Biochemist: The target is the rRNA large subunit m3Psi methyltransferase RlmH from Acidobacteriaceae: MNRQAGRTPAYAILLDSRGKEYSSEEFAGQIGRLRDEGTQRLVLAVGPADGWSPEARQRADLLLSLGRMTLPHQLARVVLAEQVYRAFTILAGHPYHSGH

The starting nanobody, numbered sequentially along its chain, is: QVQLQESGGGLVQAGGSLRLSCAVSGSSFIILAMGWYRQAPGKQREFVASISSDGGTYYRDSVKGRFTISRDNAKNTVYLQMNSLKPEDTAVYYCNAIVMYLGEGIEIERYWGQGTQVTVSS

A model of the two together, with the target as the first chain:
């Protein structure tokens, strides 16, 4: 019997113009890997108006870009939520613990 | 906070059927996916079935054709209809939910129920 006494740390994805760009399928692949590895919490942060500090970028688990165009904070958040939702619809086709 | 409540477990003869339910309660979240895992004594927890928010369903190969996952969106409840049960299906069945919280950023969390025992006698 496994007991967990405390909260699992979050995997942190920061939205940053210098981050990696993904197709929707590639992003779903990243989410699926985290799920299959047992990740309990995932946080995706849009960030302050002036951008992330170098220290914050260094501490992040993944830097993500939604492309080269500038998006206002609220719209970026909506786009990110849509892509997370879409990732789980795409993942609906990937078997859990199928060896990859 | 999210809470998962499983029900429907029990003892059944091989070849029989059971229907598990898992109700999700709480506020201020979006359900991205729900599913069932199971764990037999001395074994690792294994995936059984899942259903995504758009209705896509997926099954472990050994249960495909025998188990059916479904969802009642109005009640935030997922069901697992288990037919043609075999002794190897004996396990504690855990409901799982993956939810999204919308705030300053986006937070995705996994939640587990307490489990419900399913025992299939030969």
């Amino acid at each position: 019997m496994n007991r967990q006494a405390g909260r699992t740390p979050a995997y942190a994805i920061l939205l940053d113009s210098r981050g990696k760009e993904y197709s929707s399928e590639e992003f779903a692949g990243q989410i699926g890997r985290l799920r299959d590895e047992g990740t309990q919490r995932l946080v995706l942060a849009v960030g302050p108006a002036d951008g992330w500090s170098p220290e914050a970028r260094q501490r992040a688990d993944l830097l993500l870009s939604l492309g080269r165009m500038t998006l206002p904070h609220q719209l970026a958040r909506v786009v990110l939520a849509e892509q997370v939702y879409r990732a789980f619809t795409i993942l609906a086709g990937h078997p859990y613990h199928s060896g990859h | 906070q999210v809470q998962l409540q499983e029900s429907g477990g029990g003892l059944v003869q091989a070849g029989g059927s059971l229907r598990l339910s898992c109700a999700v309660s709480g506020s201020s979240f979006i359900i991205l996916a729900m599913g069932w895992y199971r764990q037999a004594p001395g074994k690792q927890r294994e995936f059984v079935a899942s259903i995504s928010s758009d209705g896509g369903t997926y099954y472990r190969d050994s249960v495909k054709g025998r188990f059916t996952i479904s969802r009642d969106n109005a009640k935030n409840t997922v069901y697992l209809q288990m037919n043609s049960l075999k002794p190897e299906d004996t396990a504690v069945y855990y409901c799982n939910a993956i939810v999204m919280y919308l705030g300053e950023g986006i937070e995705i969390e996994r939640y587990w129920g307490q489990g419900t025992q399913v025992t299939v006698s030969s």

Structural biologist: All structures and binding effects here are model predictions, and experiments might show something different.

Biochemist: What happens with L32F + Y58R?

Structural biologist: Predicted affinity falls sharply. In CDR1, L32 rests against the target's Y85 and F88. Phenylalanine also reaches V84, but the binder's S53 loses its hydrogen bond to Y85. In CDR2, Y58 only grazes the target's A92, while arginine puts a positive charge near the target's R35. Crowding, repulsion or both could be responsible.

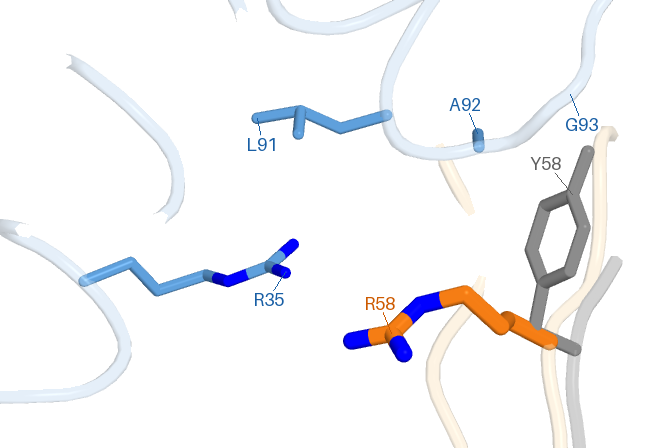
Y58R near target R35, A92 and G93, with the old side chain gray, the new one orange and target residues blue. These views use one predicted model apiece and draw its polar contacts as dashes; the text goes by what most predictions agree on, which may be fewer bonds.

Biochemist: And Y58D + I106G?

Structural biologist: The nanobody is far less likely to bind, by the model, which finds no reliable placement for it. I106 in CDR3 pairs its backbone with the target's L44 and nestles against L44, L80 and A81. Glycine removes that hydrophobic side chain and loosens the backbone, a plausible cause, though Y58D may contribute.

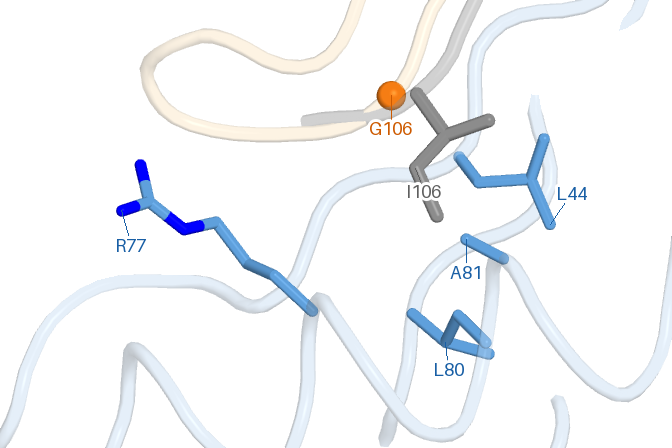
I106G with target L44, R77, L80 and A81.

Biochemist: What about L32H alone?

Structural biologist: Predicted affinity drops steeply, and the binding arrangement again becomes uncertain. A polar, rigid imidazole is probably a poor replacement for leucine against the target's Y85 and F88.

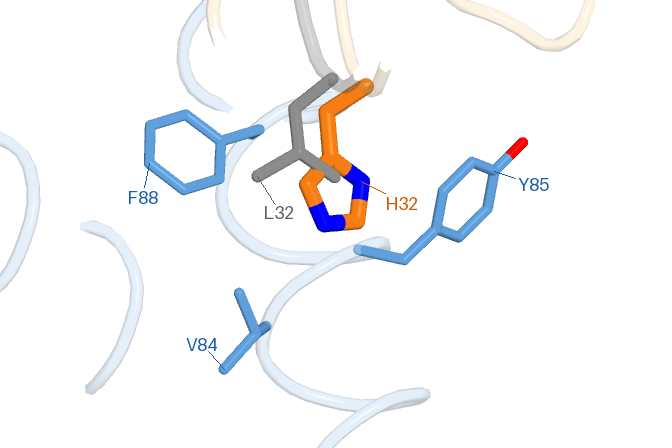
L32H beside target V84, Y85 and F88.

Biochemist: How does E104D + R110Y fare in CDR3?

Structural biologist: Predicted affinity holds about level, so the baseline stays. Either acid at 104 merely brushes the target near R77. Tyrosine at 110 gives up arginine's hydrogen bond to the target's R35 backbone, but keeps the backbone pairing with Q40 and lies against R35, T39, Q40 and F88. The new packing may offset the lost bond.

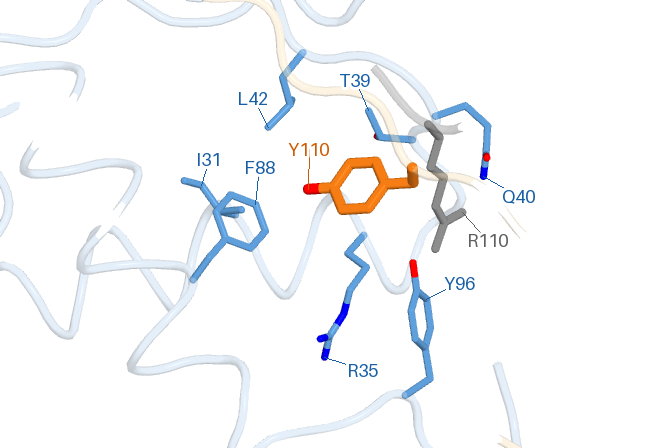
R110Y among target R35, T39, Q40 and F88.

Biochemist: And Y58D + R110F?

Structural biologist: That pair is less likely to bind, by the model. F110 touches the same residues as the tyrosine did, D58 meets the target's A92, and the binder's F47 loses the target's Y96. The aspartate or the missing hydroxyl at 110 could be the cost. Since this complex stays well defined despite Y58D, I106G looks like the bigger problem in round two.

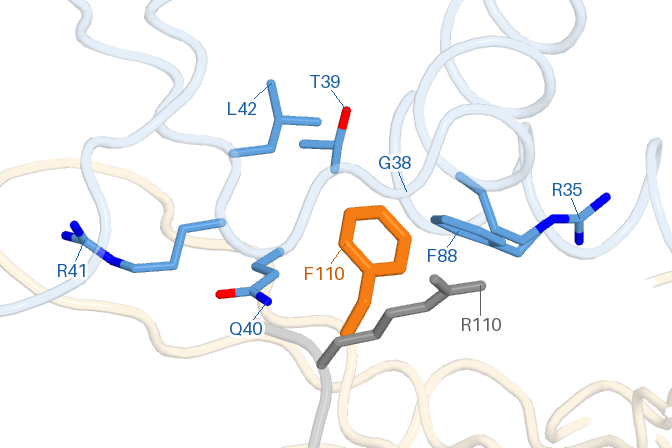
R110F with target R35, T39, Q40 and F88.

Biochemist: What does S53I do in CDR2?

Structural biologist: It leaves predicted affinity about where it was. Serine both touches and hydrogen-bonds to the target's Y85. Isoleucine keeps only the touch, and the binder's L32 slips off that ring. The hydrogen bond seems dispensable, at least with a hydrophobic replacement.

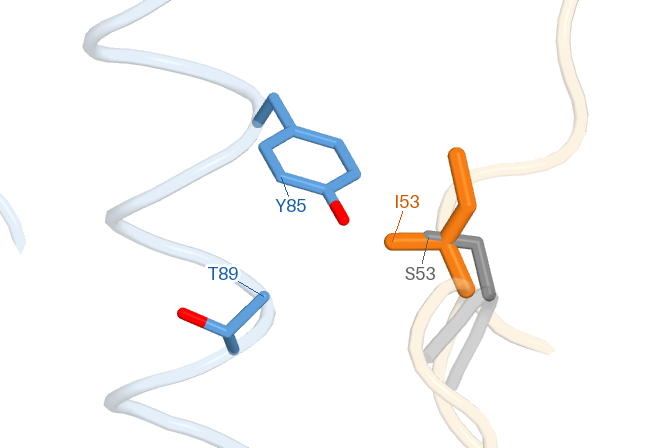
S53I near target Y85 and T89.

Biochemist: And G103M in CDR3?

Structural biologist: The model sees no real change in the chance of binding. Position 103 hydrogen-bonds to the target's R77 through its backbone, which methionine can do too. The added side chain finds no partner, and the binder's I106 loses touch with the target's L80.

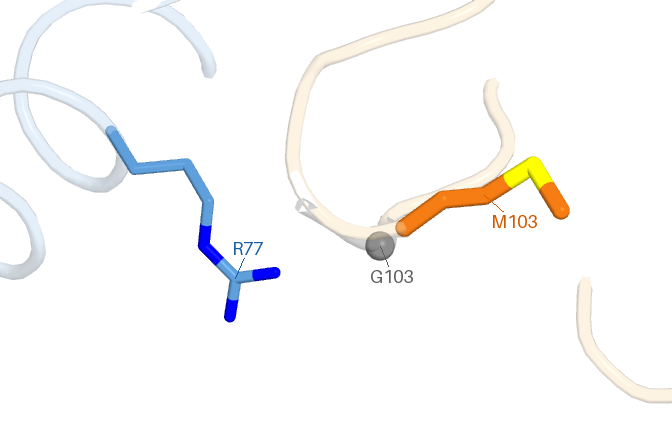
G103M next to target R77.

Biochemist: What comes of A33L + I108V?

Structural biologist: Predicted affinity rises, and this becomes the baseline. In CDR1, alanine hardly reaches the target's F88, whereas leucine extends to A92. In CDR3, valine keeps isoleucine's backbone pairing and side-chain contact with the target's L42, but trades L44 and V84 for F88. The hydrophobic surfaces may fit together better, though neither substitution can be credited alone.

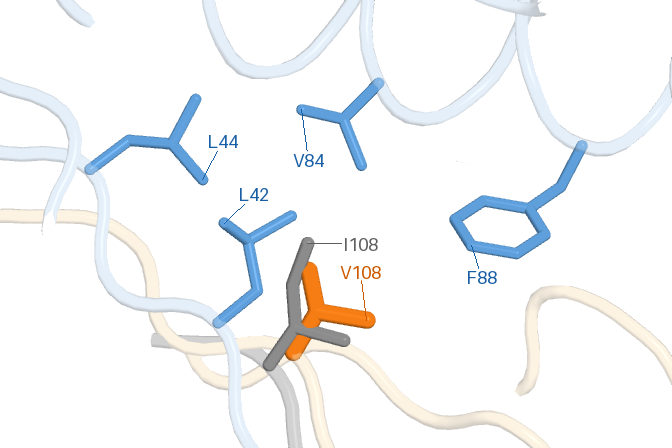
I108V with target L42, L44, V84 and F88.

Biochemist: On that baseline, what about I98F?

Structural biologist: By the model it is more likely to bind, so it is carried forward. Isoleucine at this CDR3 position touches just the target's F88 in the baseline. Phenylalanine spans F88 and R35, and the binder's L33 now meets F88 too. A broad ring plausibly suits a site between an aromatic and an arginine.

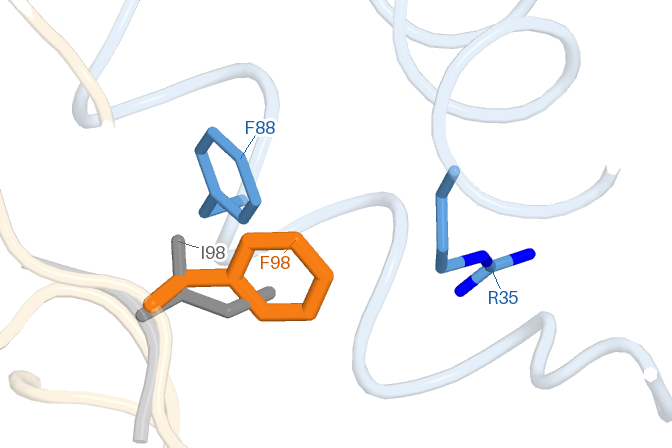
I98F with target R35 and F88.

Biochemist: And S52A + G56R in CDR2?

Structural biologist: Predicted affinity goes up, and both join the baseline. The contacts do not explain why. Position 52 skims the target's T89 and A92 before and after, neither residue at 56 has a lasting partner, and a salt bridge from the binder's E109 to the target's R7 disappears.

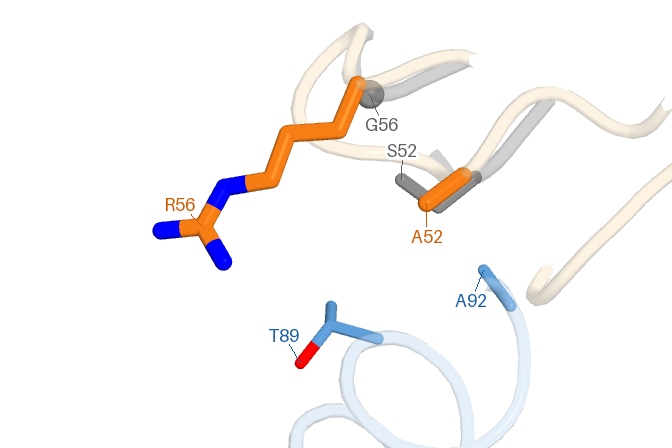
S52A and G56R, shown with target T89 and A92.

Biochemist: How about D54S + G105A?

Structural biologist: There is little movement in predicted affinity, and the baseline stands. D54 in CDR2 is only loosely in touch with the target's Y85 and T89, while serine hydrogen-bonds to both, using its backbone for Y85. Alanine at 105 in CDR3 adds contact with the target's A45. New hydrogen bonds may gain little when they replace bonds to water.

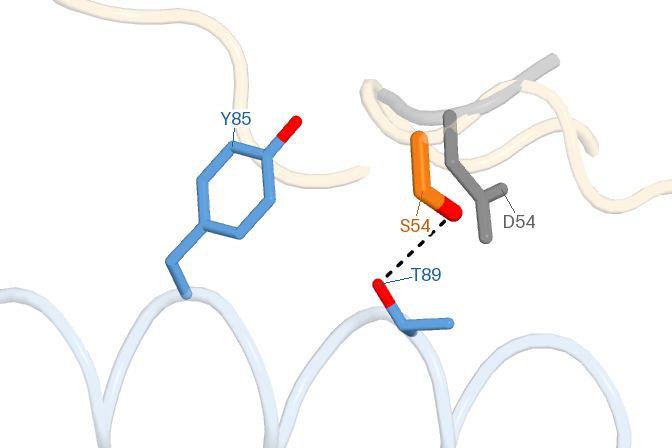
D54S beside target Y85 and T89.

Biochemist: And D54S + Y58G?

Structural biologist: It is about as likely to bind as the baseline, by the model, and is not kept. S54 makes the same bonds again. Y58, which in this baseline lies against the target's A92 and G93, gives way to a glycine that pairs backbone to backbone with A92. The ring appears expendable in this combination.

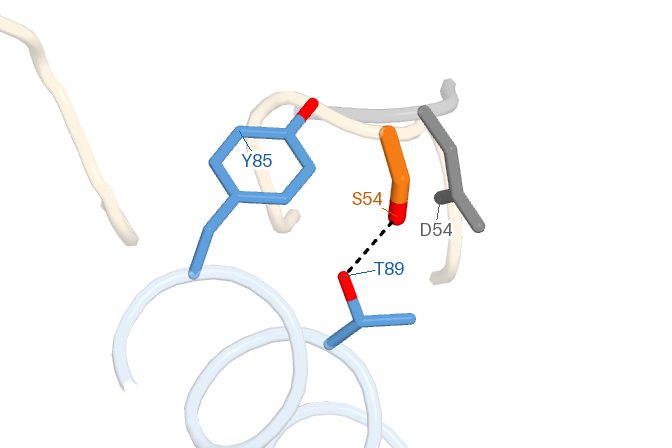
D54S with target Y85 and T89, in the design that also carries Y58G.

Biochemist: What happens with G105A + E107H?

Structural biologist: Predicted affinity is essentially unchanged, as is the baseline. A105 again reaches the target's A45. Histidine at 107 in CDR3 keeps glutamate's contact with the target's V43 but forfeits the salt bridge to R41, which suggests that this charge pair is not essential.

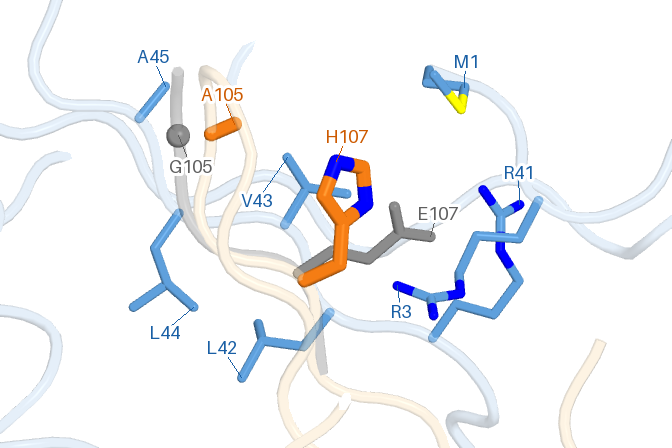
E107H and G105A along target R41, V43, L44 and A45.

Biochemist: And D54H + F98M?

Structural biologist: A large fall in predicted affinity follows. H54 gains a hydrogen bond and packing with the target's Y85, while M98 keeps the target's F88 but lets go of R35. Losing the ring at 98 is a reasonable suspect, given the I98F result, but the bulkier histidine could also be to blame.

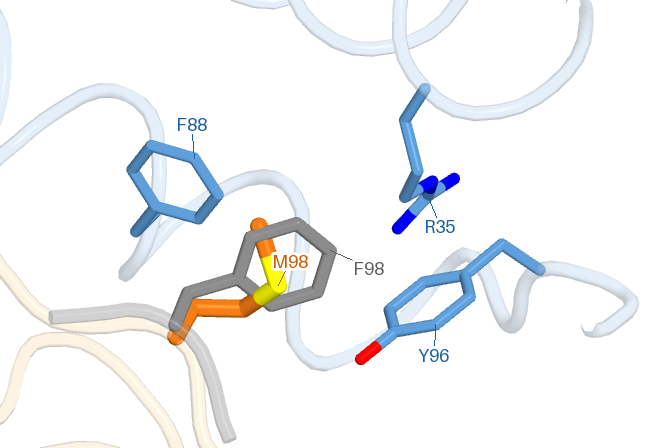
F98M near target R35, F88 and Y96.

Biochemist: What does E109Q do in CDR3?

Structural biologist: It makes no appreciable difference to predicted affinity and is left out. Glutamine still lies along the target's R41 but cannot form glutamate's salt bridge. With E107 still nearby, this charge seems to add little.

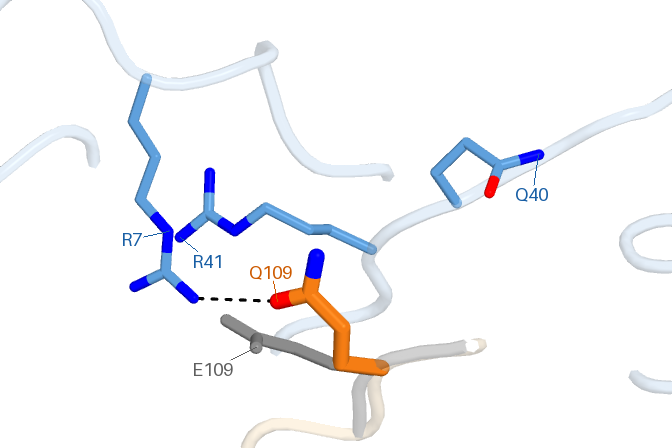
E109Q with target R7, Q40 and R41.

Biochemist: And L32F alone?

Structural biologist: The design becomes much less likely to bind, by the model. Phenylalanine touches the target's Y85 and F88 just as leucine does, but other binder residues lose their hold: L33 on F88, S53 on Y85 and M100 on A81. The ring probably props the surfaces apart, and it may account for much of the loss in round one.

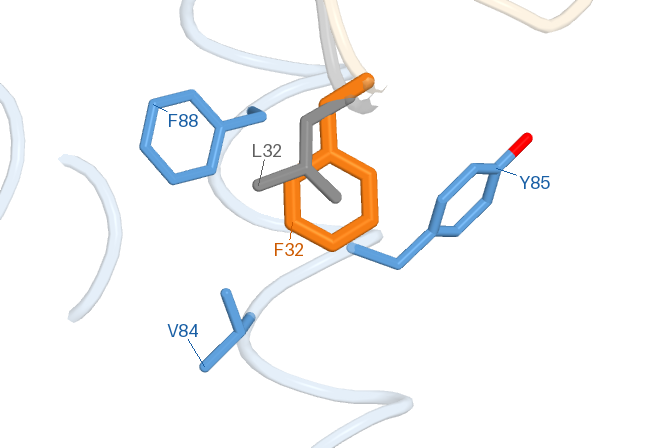
L32F against target V84, Y85 and F88.

Biochemist: Which design comes out best overall?

Structural biologist: The baseline from round ten, carrying A33L + S52A + G56R + I98F + I108V. Its predicted affinity is far above the starting design's, and its interface is modelled with confidence. Its sequence is: QVQLQESGGGLVQAGGSLRLSCAVSGSSFIILLMGWYRQAPGKQREFVASIASDGRTYYRDSVKGRFTISRDNAKNTVYLQMNSLKPEDTAVYYCNAFVMYLGEGIEVERYWGQGTQVTVSS

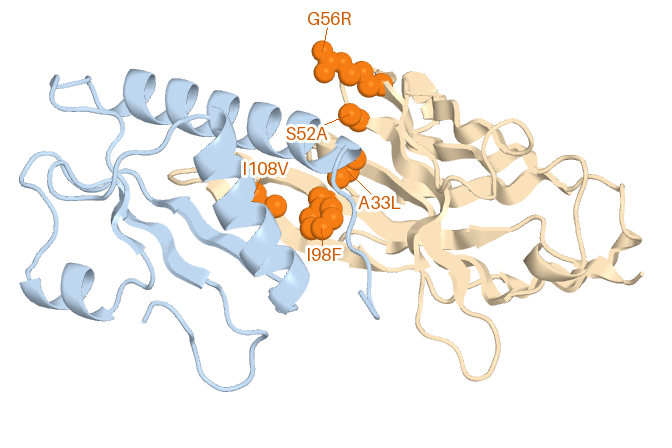
The final complex, with the target pale blue, the binder pale orange and side chains that differ from the start as orange spheres.

Biochemist: So what does this target want from a binder?

Structural biologist: The predictions favor a CDR3 that runs along the target's strand edge, with binder positions 106, 108 and 110 pairing their backbones with the target's L44, L42 and Q40. They also favor well-fitted hydrophobic side chains over the target's helix from L80 to A92. In the best design those are the binder's L32, L33, F98, M100, I106 and V108, several of them gathered around the target's F88. The clearest preferences are leucine at 32 and phenylalanine at 98, where it also reaches the target's R35.

Position 110 accepts arginine or, in the pair tried, tyrosine. Binder positions 53 and 103 tolerate larger side chains, and either salt bridge to the target's R41 seems individually expendable. Extra hydrogen bonds from serine at 54 bring no predicted gain, while the benefit of A52 with R56 remains unexplained.

The predictions argue most clearly against phenylalanine or histidine at binder position 32. Glycine at 106, a charge at 58, and methionine at 98 with histidine at 54 also warrant caution, although those losses all come from paired substitutions.